Designing a minibinder against a Roadblock/LAMTOR2 domain protein

How does a small protein hold on to an exposed strand edge and the helix beside it? The strand offers backbone hydrogen bonds, the helix offers nonpolar surface, and nearby arginines bring positive charge. This is the problem posed by a Roadblock/LAMTOR2 domain-containing protein from Luteipulveratus. Every structure and outcome here is computed, and none is measured.

The target: MTTHERPERWAAESLARPDRATALLDDLLTDADRERGSITLLLCDRDGLLLEPLALSLGDDDRSAEADSMLARLTGVFEAARASSLVMAVVRPGYSAVTDADRRWHQAVIDLTSSGPVRLLGTYVVTRSDVVRLPDPLPCSA

The starting binder, 87 residues long: MKAIIAELDNKSYELAREGGKYKIYEVDEESDEEEPVLLPDEDAKIDDEDEAFDVAIKFIIKKAKNSKGKIVINLDYIFDLDDDDED

Initially, the binder's Ile71 and Ile73 pair their backbones with the target strand from Pro53 to Ser57. Its loop residue Leu75 lies against target Leu56, Met70 and Arg73, and its helix covers target Arg73, Val77, Ala80 and Ala81. All replacements are in the binder, and each mutant is made from, and compared with, the best design so far.

Q: Are I71N, V72N, L75I and I78W together favourable for binding?

A: Unfavourable, by prediction. The binder shifts: Asn71 loses the backbone bonds to target Pro53 and Ala55, while Ile75 now pairs with Ala55 and Ser57. Trp78 reaches target Met70, apparently too little compensation for a slipped strand.

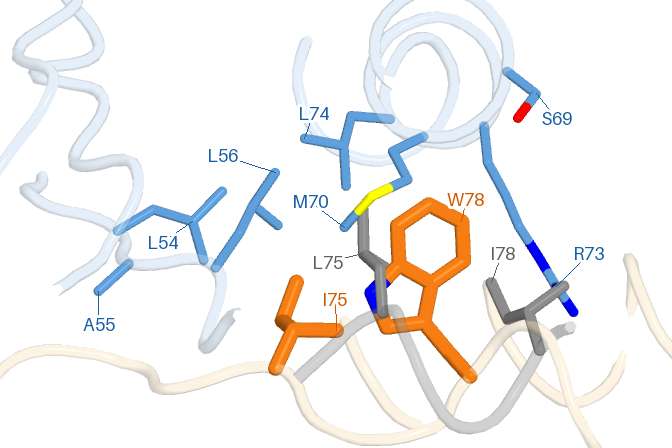
L75I and I78W near target Leu54, Leu56 and Met70, with the old binder overlaid on the new pose, old side chains gray, new ones orange and target residues blue. Each close-up shows one of several predicted models, with close polar atoms joined by dashes; some don't hold up in repeat predictions, and the text doesn't count them.

Q: Is A44E with V72T an upgrade?

A: More of a predicted sidegrade. Position 44 makes no lasting contact, and Thr72, similar in shape to valine, only grazes target Ala55 and Ser57, as before.

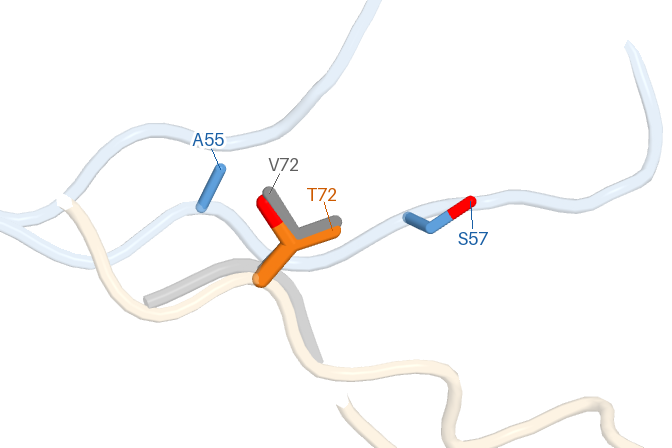
V72T beside target Ala55 and Ser57.

Q: True or false: I61M with A64L would cost some binding.

A: True, a loss is predicted. Met61 keeps target Val77 and Ala80 but loses Ala81, and Leu64 only brushes target Glu52. Binder Ile71 also loses its backbone bond to Pro53, so the longer side chains may disturb the neighbouring strand.

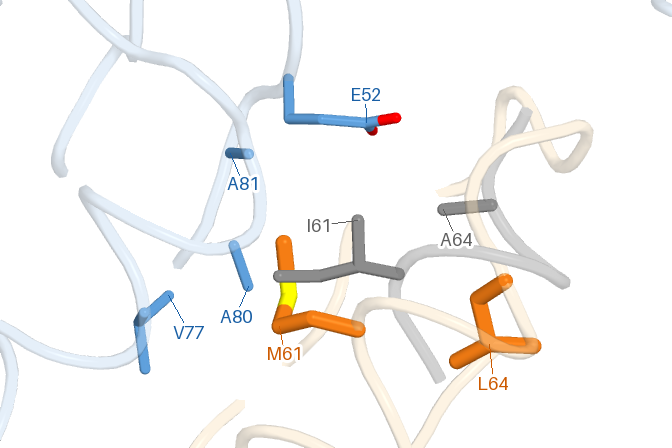
I61M and A64L with target Glu52, Val77, Ala80 and Ala81.

Q: Does G69K with F79L weaken or strengthen the grip?

A: Neither, the modelled grip is essentially unchanged. Lys69 stays peripheral. Leu79 gives up the phenylalanine's contact with target Arg63, which seems dispensable, while binder Ile71 gains target Glu52.

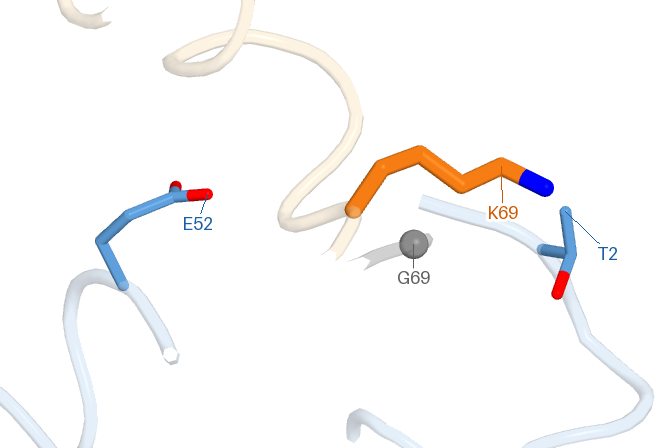
G69K near target Thr2 and Glu52.

Q: Is the mutant with I71W and L75W worse at binding than the best design so far?

A: Yes, it is predicted to be far worse. No reliable bound arrangement emerges. Both original residues fit against the target's strand, and tryptophan may be too bulky at either position or both.

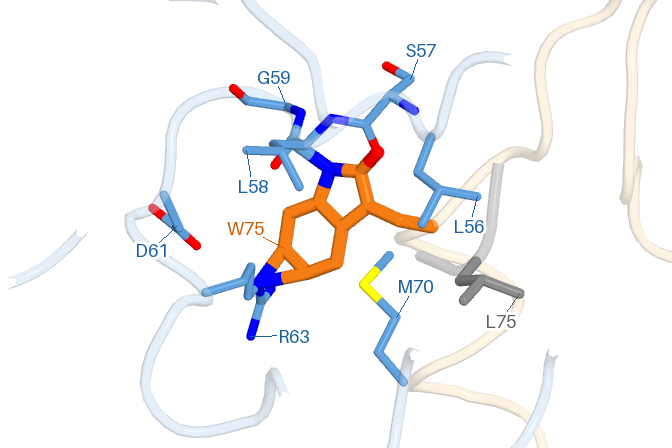
L75W with target Leu56, Leu58, Arg63 and Met70.

Q: Does K70L with I73N bind worse than the best design so far?

A: Yes, worse in the prediction. The binder moves, and Leu70 takes up backbone pairing with target Pro53 and Ala55. Asn73 loses both the isoleucine's pairing and its contacts with target Leu54 and Leu56, plausibly because an amide suits that greasy surface poorly.

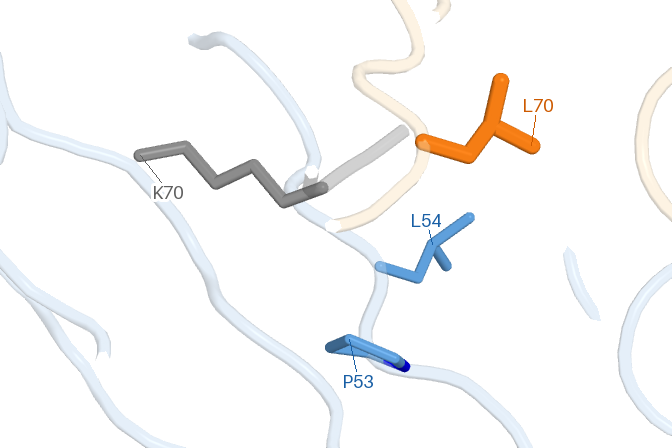
K70L by target Pro53 and Leu54, with the old binder overlaid on the new pose.

Q: Are D50N, I73F, L75M and I78M favourable or unfavourable?

A: Predicted unfavourable. Phe73 preserves the strand contacts, but Asn50 reduces a salt bridge with target Arg73 to a hydrogen bond. Met75 trades target Met70 and Arg73 for Leu74, and Met78 makes no lasting contact. Either change around the arginine could contribute.

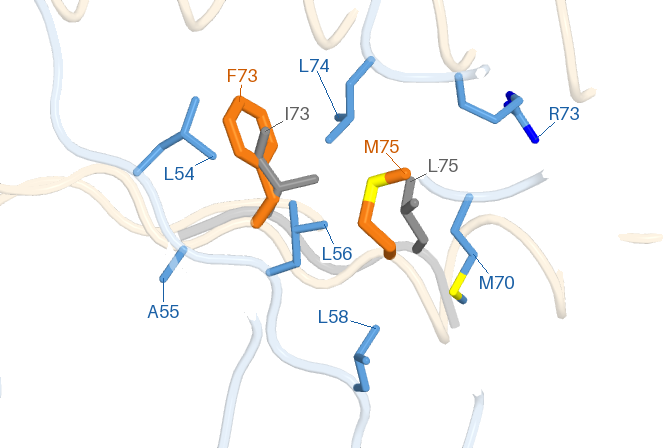
I73F and L75M among target Leu54, Leu56, Met70 and Leu74.

Q: Do I61P, K68F, D76N and F79I make an upgrade?

A: No, a predicted downgrade, although Phe68 gains contacts near the target's N-terminus. Asn76 loses the salt bridge to target Arg63 and the bond to Gly59's backbone, and Ile79 leaves Arg63. Pro61 keeps its contacts, but proline may strain the binder's helix.

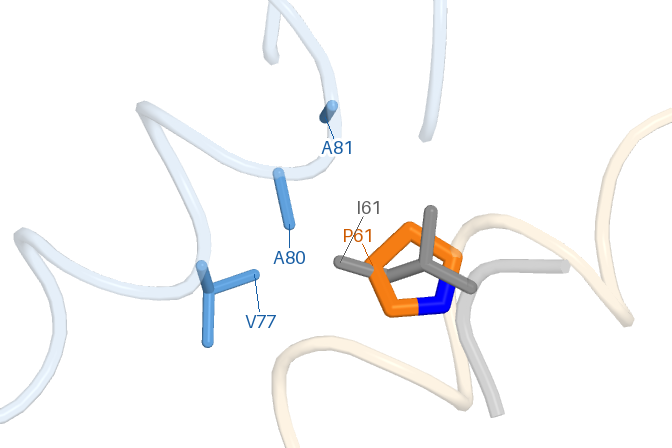
I61P facing target Val77, Ala80 and Ala81.

Q: True or false: K70E with L75Y would cost binding.

A: True, according to the model. Glu70 loses the salt bridge to target Asp33 and puts negative charge against nonpolar Leu54. Tyr75 gains target Leu58 and a backbone bond to Ser57 but loses Arg73. Both may bring polar groups where water is scarce.

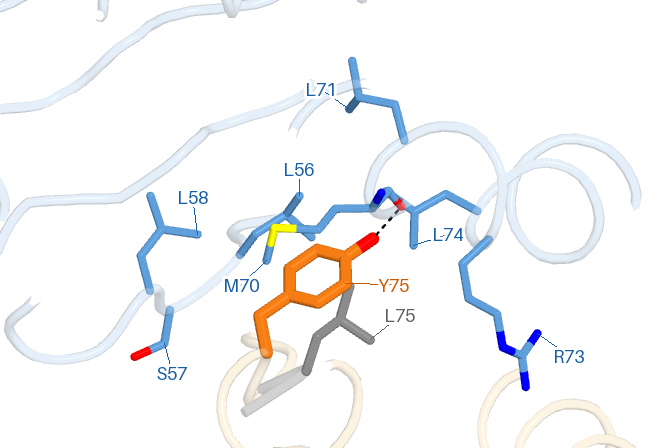
L75Y among target Leu56, Leu58, Met70 and Arg73.

Q: Does K70M with V72K weaken or strengthen the grip?

A: It strengthens the predicted grip, and both are carried forward. Binder Met70 also gives up the Asp33 salt bridge and touches target Pro53, Leu54 and Ala55, just as glutamate does, but its uncharged side chain probably suits them better. Lys72 only skims target Asp33. Their separate contributions are unknown.

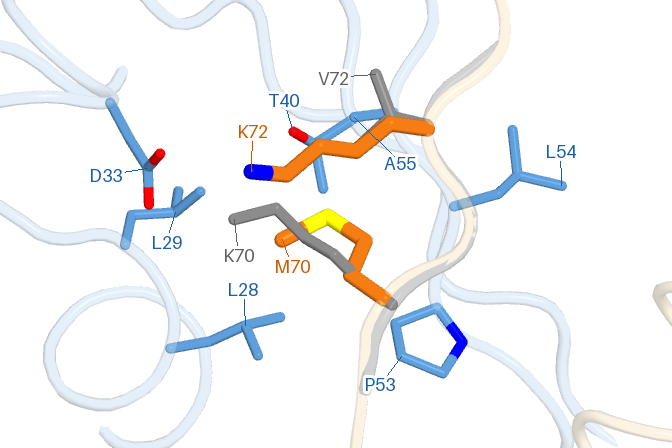
K70M and V72K near target Asp33, Pro53, Leu54 and Ala55.

Q: Is the mutant with I61A and L75F worse at binding than the best design so far?

A: No, it is predicted to be better, and both are kept. Phe75 retains the leucine's partners and adds target Leu58, Leu74 and backbone pairing with Ser57. Its ring seems to fill this pocket without tyrosine's hydroxyl or tryptophan's bulk. Ala61 touches only target Val77, though its smallness might let the helix settle. Binder Asp76 loses its salt bridge to Arg63.

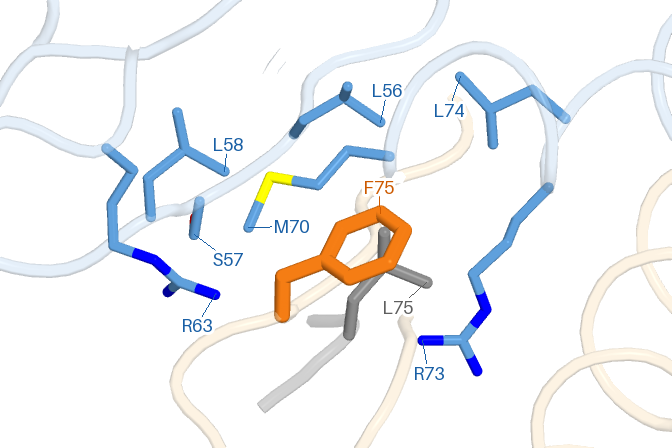
L75F among target Leu56, Leu58, Met70, Arg73 and Leu74.

Q: Do L8F, F53M, A61M and S67E leave binding worse?

A: Yes, far worse as modelled. Phe8 and Glu67 hardly engage the target, Met53 still meets target Arg73, and Met61 regains Ala80 and Ala81. However, binder Phe75 loses target Leu58, and binder Lys72 approaches the like-charged target Arg36. These changes do not clearly explain so large a drop.

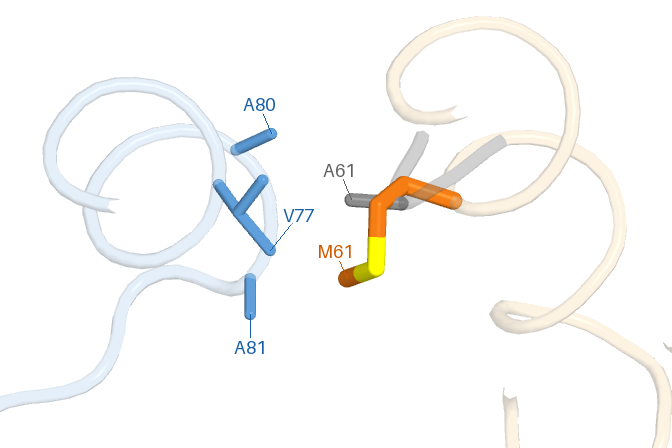
A61M facing target Val77, Ala80 and Ala81.

Q: Are K23V and K65R favourable or unfavourable?

A: Neither, they look neutral in the prediction. Position 23 is off the interface. Arg65 hydrogen-bonds to the backbone of target Ala80 but lies against target Arg82, so attraction and repulsion may cancel.

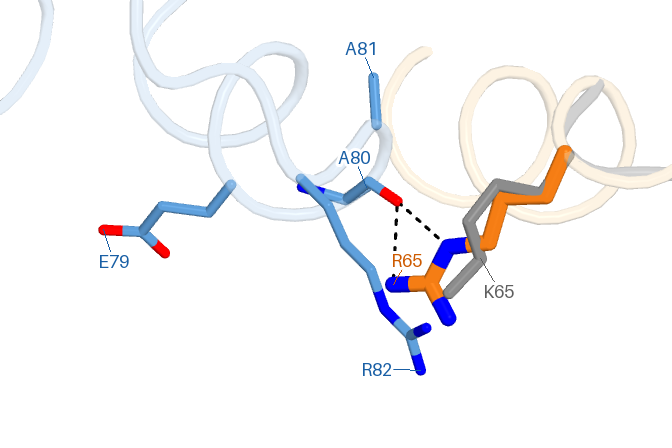
K65R near target Ala80, Ala81 and Arg82.

Q: Is F53M with A64D an upgrade?

A: No, a large predicted downgrade. Met53 all but leaves target Arg73, and Asp64 loses alanine's close fit against target Glu52, which may repel it. Both mutants carrying F53M fare very poorly, casting suspicion on it, although it is never tested alone.

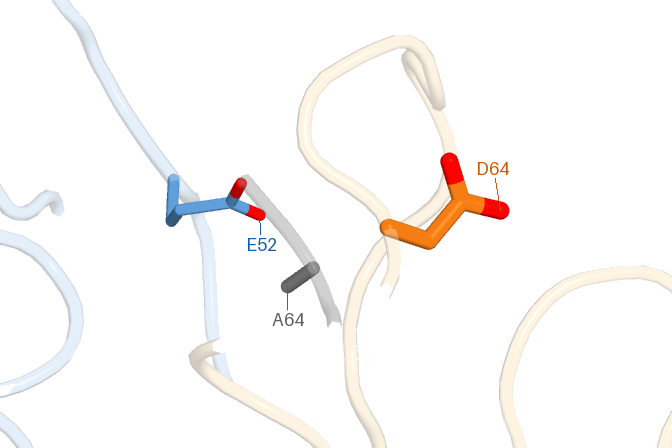
A64D beside target Glu52.

Q: True or false: D50E with K58Y would cost binding.

A: False, predicted binding is retained at about the same level. Tyr58 rests on target Gly76 and Ala80, which lysine only skims. Glu50 keeps the salt bridge to target Arg73 but loses the backbone hydrogen bond, perhaps offsetting that contact.

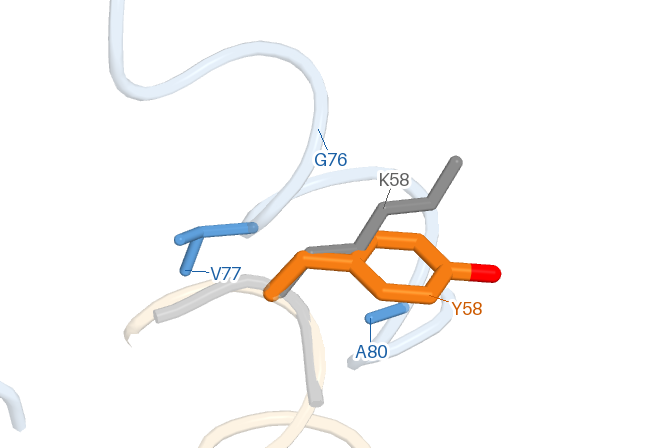
K58Y over target Gly76, Val77 and Ala80.

Q: Do I4L, K45G, K58Y and N74F weaken or strengthen the grip?

A: They strengthen it in the model, and all are kept. Leu4 and Gly45 are away from the target. Tyr58 again covers target Gly76 and Ala80, whose small size leaves room for a ring, now with binder Asp50 intact. Phe74 touches target Ser57 as asparagine does, while binder Asp76 gains a hydrogen bond to that serine. No single replacement can claim the gain.

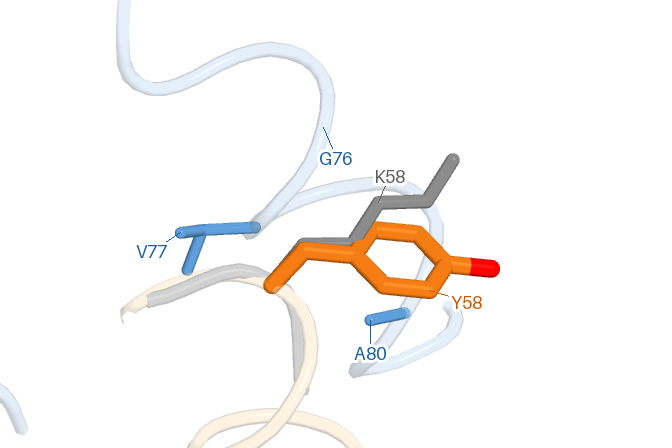
K58Y with target Gly76, Val77 and Ala80.

Q: Is the mutant with D54L, Y58M, I73N and F74Y worse at binding than the best design so far?

A: Yes, far worse by prediction, with no dependable placement on the target. It removes Asp54's salt bridge to target Arg73, the ring over Gly76 and the isoleucine against Leu56. Any could matter, and I73N has already accompanied disrupted strand pairing.

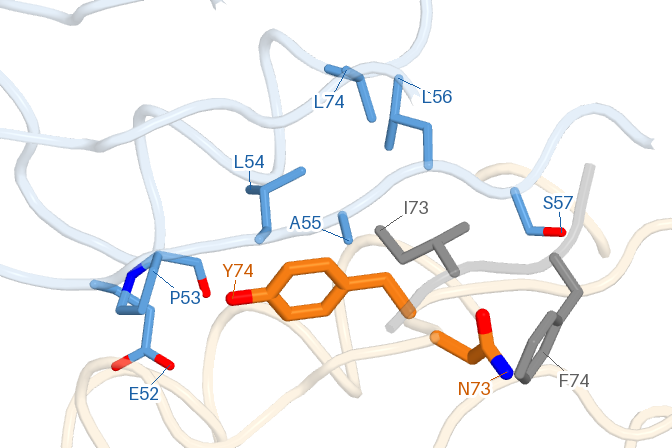
I73N and F74Y by target Leu54 to Ser57, with the mutant overlaid on the earlier design's pose.

The best design overall carries I4L, K45G, K58Y, I61A, K70M, V72K, N74F and L75F. It is predicted to bind far better than the start, with a confidently modelled interface.

Its sequence: MKALIAELDNKSYELAREGGKYKIYEVDEESDEEEPVLLPDEDAGIDDEDEAFDVAIYFIAKKAKNSKGMIKIFFDYIFDLDDDDED

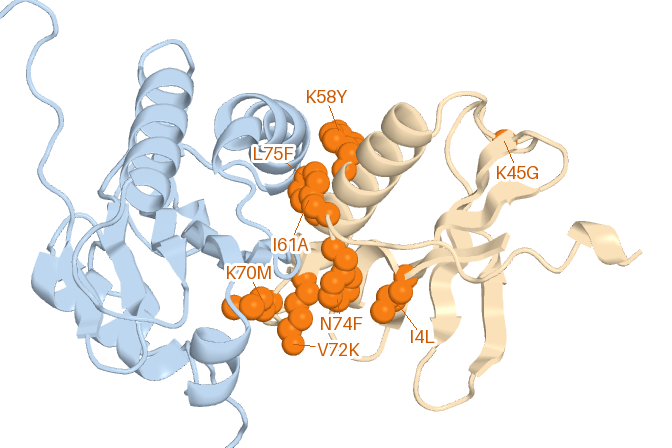
The whole final complex, with the target pale blue, the binder pale orange and side chains that differ from the start as orange spheres.

What does this target want? The predictions favour backbone pairing along its Pro53 to Ser57 edge, supported by binder Ile71 and Ile73. They favour methionine at binder position 70, and phenylalanine at 75 for the pocket of target Leu56, Leu58, Met70, Arg73 and Leu74. Binder Phe74 and Asp76 continue the contact at target Ser57.

On the binder's helix, they favour Asp50 and Asp54 against target Arg73, Ile57 and a small Ala61 over Val77, Tyr58 over Gly76 and Ala80, and keeping Phe53 and Ala64. Since replacements come in groups, these preferences are inferences. The predictions argue against asparagine at binder positions 71 or 73, tryptophans at 71 and 75 together, methionine at 53, methionine or proline at 61, and acidic side chains at 64 or 70.